Scientist: The target is bacterial arsenate reductase (glutaredoxin): MSDDTCLYFNPACSNCRGARDLLDERGVPVRIVEYLDERPGREELERLMGMLGIQDPREMMRSKEPQYAELGLATAGRDALLDAIVAHPILLQRPILVRGGRAIIARPPERLLELLAEDPAG

The starting antibody Fv, numbered sequentially along each chain, is: VH: EVQLVESGAEVKKPGSSVKVSCKASGDTSDYPRYSWVRQAPGQGLEWMGGIIPKLGYANYAQKFQGRVTITADESTSTAYMELSSLRSEDTAVYYCAREELRDSPSGDNFYVMGVWGQGTTVTVSS VL: QSALTQPASVSGSLGQSVTISCTGSSSDIGDDGYVSWYQQHPGKAPNLMIYDDNRASGVSNRFSGSKSGNTASLTISGLQAEDEADYYCSSFNSKRIYVFGGGTKLTVL

This is the structural model for those sequences.
Amino acid sequence: MSDDTCLYFNPACSNCRGARDLLDERGVPVRIVEYLDERPGREELERLMGMLGIQDPREMMRSKEPQYAELGLATAGRDALLDAIVAHPILLQRPILVRGGRAIIARPPERLLELLAEDPAG
Amino acid sequence: EVQLVESGAEVKKPGSSVKVSCKASGDTSDYPRYSWVRQAPGQGLEWMGGIIPKLGYANYAQKFQGRVTITADESTSTAYMELSSLRSEDTAVYYCAREELRDSPSGDNFYVMGVWGQGTTVTVSS
Amino acid sequence: QSALTQPASVSGSLGQSVTISCTGSSSDIGDDGYVSWYQQHPGKAPNLMIYDDNRASGVSNRFSGSKSGNTASLTISGLQAEDEADYYCSSFNSKRIYVFGGGTKLTVL
Repeated sequence: MSDDTCLYFNPACSNCRGARDLLDERGVPVRIVEYLDERPGREELERLMGMLGIQDPREMMRSKEPQYAELGLATAGRDALLDAIVAHPILLQRPILVRGGRAIIARPPERLLELLAEDPAG
Repeated sequence: EVQLVESGAEVKKPGSSVKVSCKASGDTSDYPRYSWVRQAPGQGLEWMGGIIPKLGYANYAQKFQGRVTITADESTSTAYMELSSLRSEDTAVYYCAREELRDSPSGDNFYVMGVWGQGTTVTVSS
Repeated sequence: QSALTQPASVSGSLGQSVTISCTGSSSDIGDDGYVSWYQQHPGKAPNLMIYDDNRASGVSNRFSGSKSGNTASLTISGLQAEDEADYYCSSFNSKRIYVFGGGTKLTVL
């Protein structure tokens, strides 16, 4: 569990492909989570929030998606936000690198290097 | 307001190396990112590579891989480009540029070069 | 030699419009490439004018950018003498690196 390295990934997203390519360049094995297909549930999203160190689900959401405005998510409560991501996985921000019980939203992709520097180097 | 000031003009012999500096001021970004672009006399612009100093991450255009090294010193807010094994065709103006992160309509991030240094003329003569 | 193809020169009369093209591969311009345009006056550093289809801060609305397929275009309307310069397209491409066009010299007649 704690050594599990995974990348929340959308193949249509250039940031995601950039993050995967950078991990490959660094020789880091990673499990690809195609979250639009694998559809994270409520418990997984709450773990992501904990690993990201965020309190508001909006900090891991894509506010420019049509569903965000259509569902009034700018003013929604925490449960409604998480339920919206469960129902509409496209709302989840990507890419997310999970490693060693911590996570980072790698936008731009090079930010993932912060998480790599903590574990294998020391 | 970001400003970039590059080191002065250089005259070099073939086979030697040159190291050009680029000092940034006024950059408040958490992860500033800088590129090097050169322009030979009468020629177009050519990207050489770039660096994110805070991450120690540099990348290079394929043409320059193996001859160029880009480094940075965060304590002085200065980026450096060193080009080795100089030839006469390396005679050019060398610009540093501060890249700016932008969002696309699809939600991807991309970079543009929004702020440029004044350029450093490097002359390689036999 | 340039990854992106631009005409070597274009010209237009004062007050008219010109369009400068920039053509590349699908990986350089297509769905995953982001094209920007730079203006360079003689002896000066390049200046960002357009990124994707947006104007950089302080750039006149006479300048506009567009993209269709693997071709990006810079259109300058209401030509003024000061628009005479070299214009470069660039792309932040699908490999997340920069490529440049060869440049276009604009002459205002």

All structures and binding changes here are predicted by computation, not measured.

What does heavy-chain D108→H do?

Colleague: It is predicted to be very harmful. The aspartate hydrogen-bonds to target S14 and rests against it. With histidine, the antibody cannot be placed reliably, so blaming those contacts is only an inference.

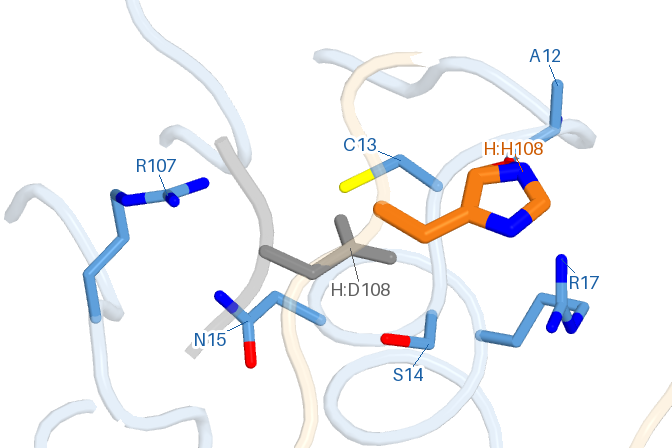
Heavy-chain D108→H near target S14, N15 and R107, with the old side chain gray, the new one orange and target residues blue. Each close-up shows one of several predicted models, with close polar atoms joined by dashes; a bond that most other predictions lack is treated as absent in the text.

Scientist: And heavy-chain D103→E?

Colleague: The calculation strongly favors it, and it becomes the parent for the next substitution. In CDR-H3, aspartate only grazes target K64, whereas glutamate forms a salt bridge, probably because its extra methylene supplies the reach. Heavy-chain Y57 also gains a hydrogen bond to target E25, while heavy-chain L55 leaves target E114.

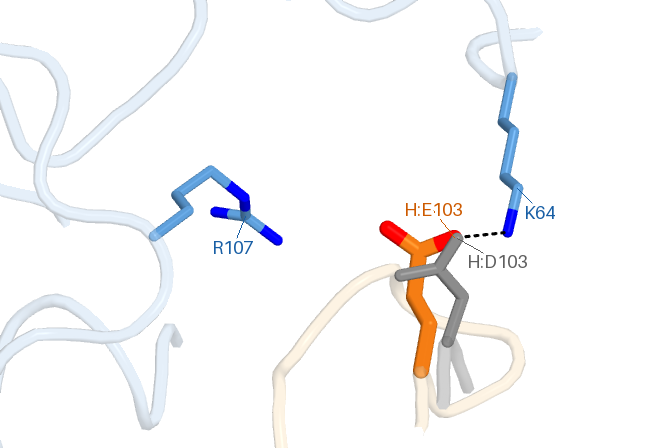
Heavy-chain D103→E with target K64 and R107.

Scientist: What about heavy-chain N109→L?

Colleague: It is predicted to be harmless but no improvement, so the parent stays. Leucine loses the side-chain hydrogen bond to target N15, keeps the backbone one, and trades contact with target P108 for R107. That packing, or a new salt bridge from heavy-chain E103 to R107, may compensate.

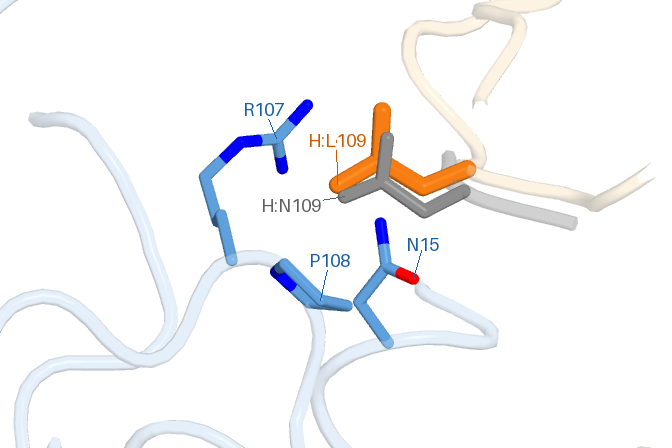
Heavy-chain N109→L with target N15, R107 and P108.

Scientist: How does heavy-chain R33→M fare?

Colleague: It is disfavored by the calculation and dropped. This CDR-H1 arginine forms a salt bridge with target E110. Neutral methionine makes no lasting contact, suggesting that the charge pairing matters.

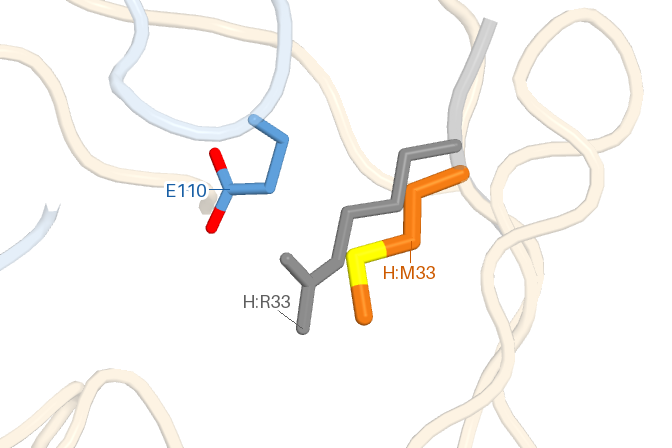
Heavy-chain R33→M with target E110.

Scientist: Suppose a variant combines heavy-chain Y57→R/N109→H with light-chain R96→G?

Colleague: That is strongly disfavored by the calculation. In the parent, Y57 lies against target L22, E110 and L113, N109 hydrogen-bonds to target N15, and R96 pairs with target E110. The variant has no dependable modelled arrangement, and no single substitution can be blamed. None is kept.

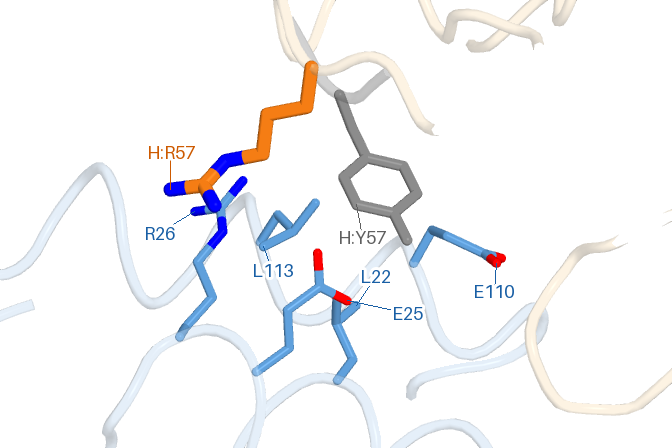
Heavy-chain Y57→R, with the variant overlaid on the parent's pose, near target L22, E25, E110 and L113.

Scientist: What happens with light-chain Y98→H?

Colleague: It is predicted to be helpful and joins the parent. Neither side chain at this CDR-L3 position steadily touches the target, so direct contacts don't explain it. Elsewhere, heavy-chain Y31 gains a hydrogen bond to target R111, heavy-chain L55 shifts from target L113 to E114, and heavy-chain Y57 loses its bond to target E25. The effect may be indirect.

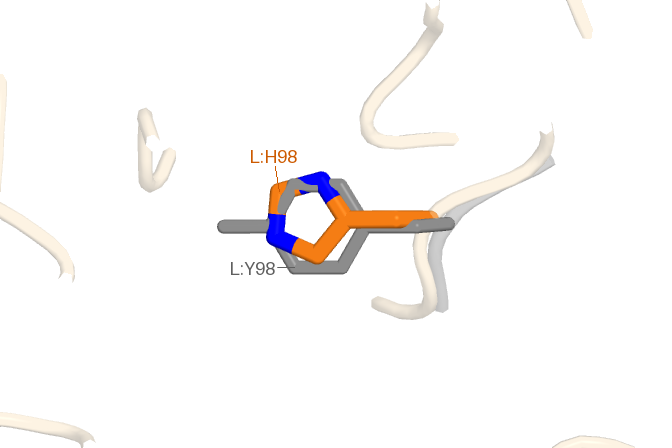
Light-chain Y98→H, with no target residue near enough to draw.

Scientist: And heavy-chain N109→L on this parent?

Colleague: Again it is predicted to be harmless, and it isn't adopted. Leucine gives up the side-chain hydrogen bond and packing with target N15, but holds the backbone bond and nestles against target R107 and P108, apparently an even trade.

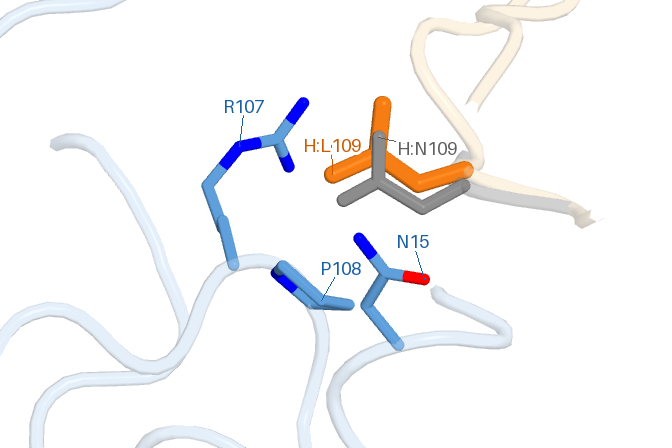
Heavy-chain N109→L beside target N15, R107 and P108.

Scientist: What about heavy-chain N109→S?

Colleague: The calculation disfavors it, so asparagine stays. Serine preserves both kinds of hydrogen bond to target N15 but no longer fits snugly against N15 and P108. Taken with leucine, this suggests that filling the space matters more than the side-chain hydrogen bond.

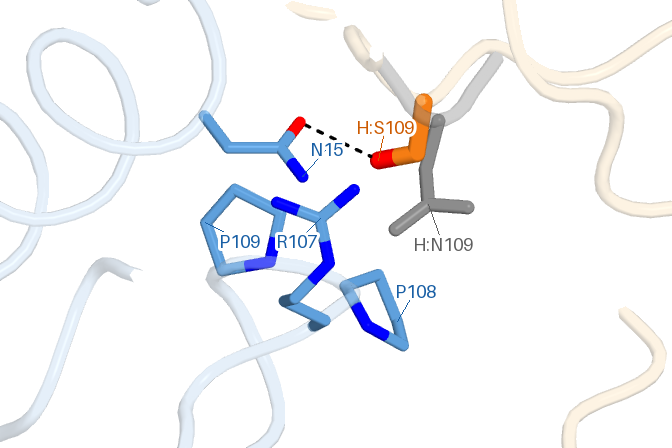
Heavy-chain N109→S with target N15, R107, P108 and P109.

Scientist: How does heavy-chain D108→L turn out?

Colleague: It is predicted to be very harmful. Leucine still touches target S14, but loses the hydrogen bonds to its side chain and backbone. A new backbone bond from heavy-chain G107 to target N15 doesn't rescue it. Since histidine also fares badly, this spot at the start of a target helix probably prefers a compact, negatively charged acceptor.

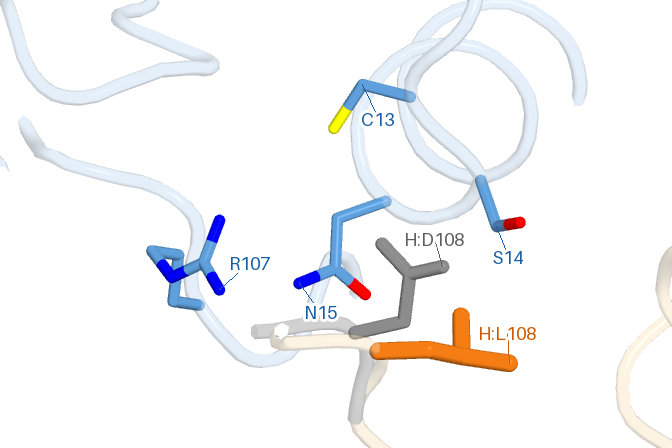
Heavy-chain D108→L with target C13, S14, N15 and R107.

Scientist: And light-chain R96→L?

Colleague: The calculation strongly disfavors it. Arginine leans on target P109 and forms a salt bridge with E110, while leucine touches E110 without offsetting its charge. Heavy-chain Y31, D108 and N109 also lose contacts, so the arginine may help seat the wider interface.

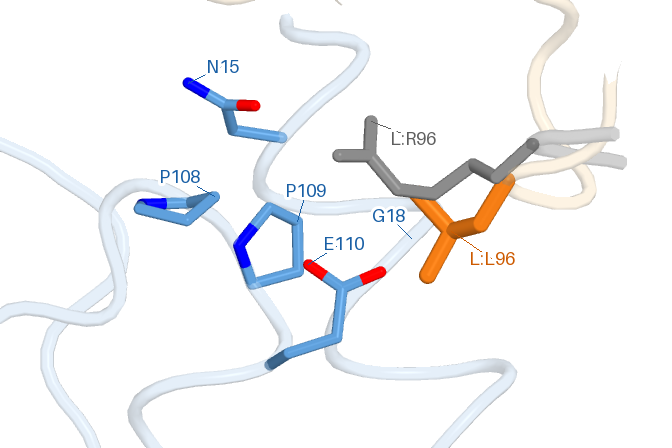
Light-chain R96→L with target N15, P109 and E110.

Scientist: What does heavy-chain Y31→D do?

Colleague: It is predicted to be harmless, with no gain, so the parent stands. Tyrosine's hydrogen bonds and packing with target R111 and E114 disappear, and aspartate sits near the like charge of E114. The contacts don't explain why this is tolerated.

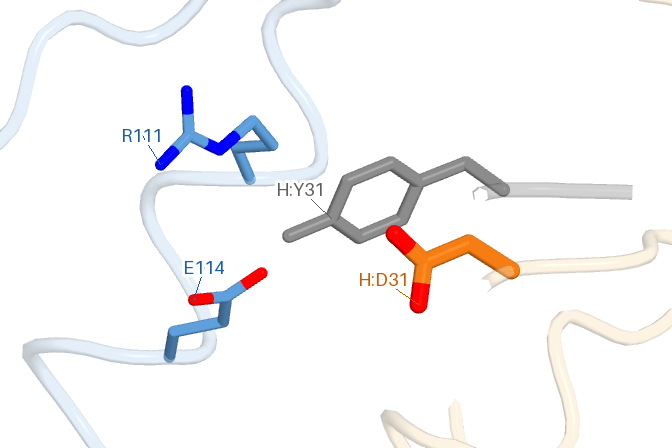
Heavy-chain Y31→D with target R111 and E114.

Scientist: How about heavy-chain I52→Y?

Colleague: That substitution is predicted to be harmful. Both side chains at this CDR-H2 position press against target E110, and tyrosine even adds a hydrogen bond. The contacts offer no clear cause, though the larger ring may fit less comfortably.

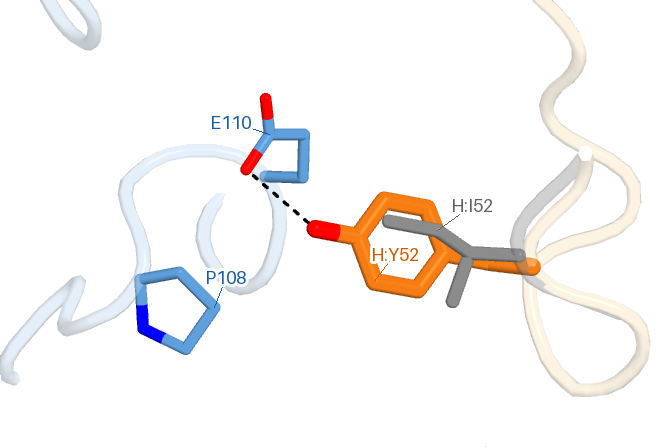
Heavy-chain I52→Y with target P108 and E110.

Scientist: What comes of heavy-chain N109→L/F110→Y/G114→D?

Colleague: This variant is favored by the calculation and becomes the parent. L109 keeps the backbone bond to target N15 and lies against target R107 and P108. Heavy-chain positions 110 and 114 make no persistent target contact before or after, but light-chain Y34 gains a hydrogen bond to target S14. Leucine alone is neutral, so the combination may reshape CDR-H3, though no one substitution can take the credit.

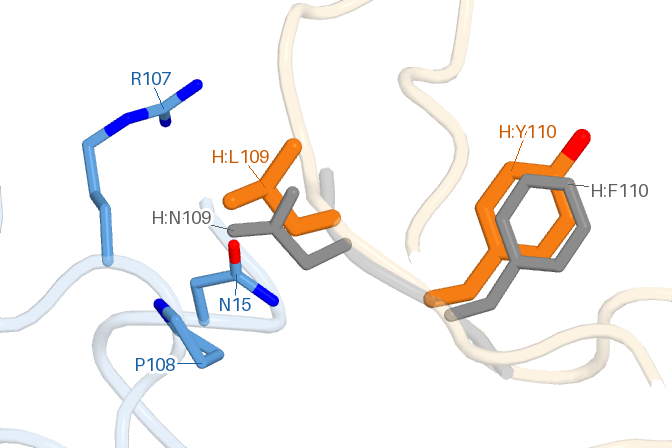
Heavy-chain N109→L/F110→Y with target N15, R107 and P108.

Scientist: And heavy-chain Y31→F?

Colleague: The calculation neither favors nor disfavors it, so tyrosine stays. Phenylalanine still touches target P108 and R111, but loses the hydrogen bond to R111 and its contacts with E114. As with aspartate, tyrosine's hydrogen bonds appear dispensable.

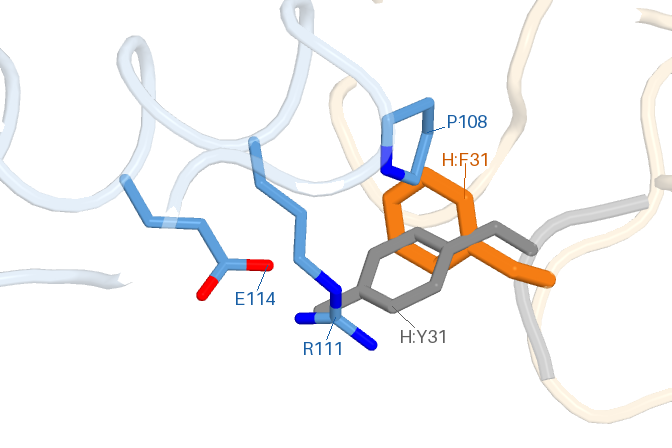
Heavy-chain Y31→F with target P108, R111 and E114.

Scientist: Which design is best overall?

Colleague: The one carrying heavy-chain D103→E/N109→L/F110→Y/G114→D and light-chain Y98→H, which the calculation strongly favors over the start: VH: EVQLVESGAEVKKPGSSVKVSCKASGDTSDYPRYSWVRQAPGQGLEWMGGIIPKLGYANYAQKFQGRVTITADESTSTAYMELSSLRSEDTAVYYCAREELRESPSGDLYYVMDVWGQGTTVTVSS VL: QSALTQPASVSGSLGQSVTISCTGSSSDIGDDGYVSWYQQHPGKAPNLMIYDDNRASGVSNRFSGSKSGNTASLTISGLQAEDEADYYCSSFNSKRIHVFGGGTKLTVL

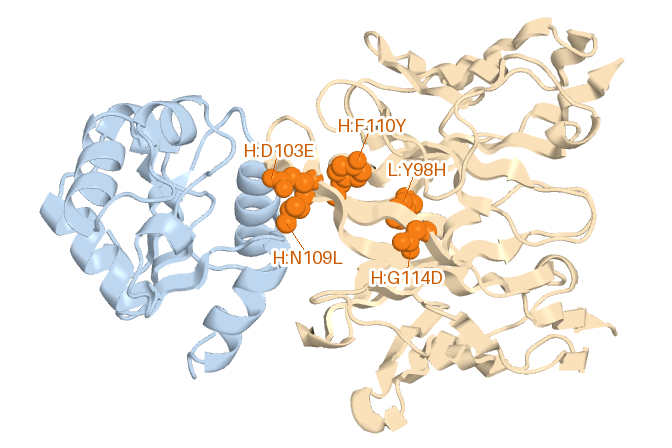
The final complex, with the target pale blue, the antibody pale orange and side chains that differ from the start as orange spheres.

Scientist: So what does this target want from a binder?

Colleague: The predictions favor well-placed charges: heavy-chain aspartate 108 to hydrogen-bond with target S14, heavy-chain glutamate 103 to reach target K64 and R107, and light-chain arginine 96 to pair with target E110. Heavy-chain arginine 33 is preferred to methionine too, although its salt bridge is absent from the final model.

They also favor enough bulk at heavy-chain 109, asparagine or leucine, to cover the surface around target P108, and isoleucine over tyrosine at heavy-chain 52. Heavy-chain 31 is tolerant despite its contacts, and loop positions that don't touch the target can still help.

The predictions argue against replacing those charged anchors with hydrophobic residues, shrinking heavy-chain 109 to serine, or assuming that an extra hydrogen bond makes a better design.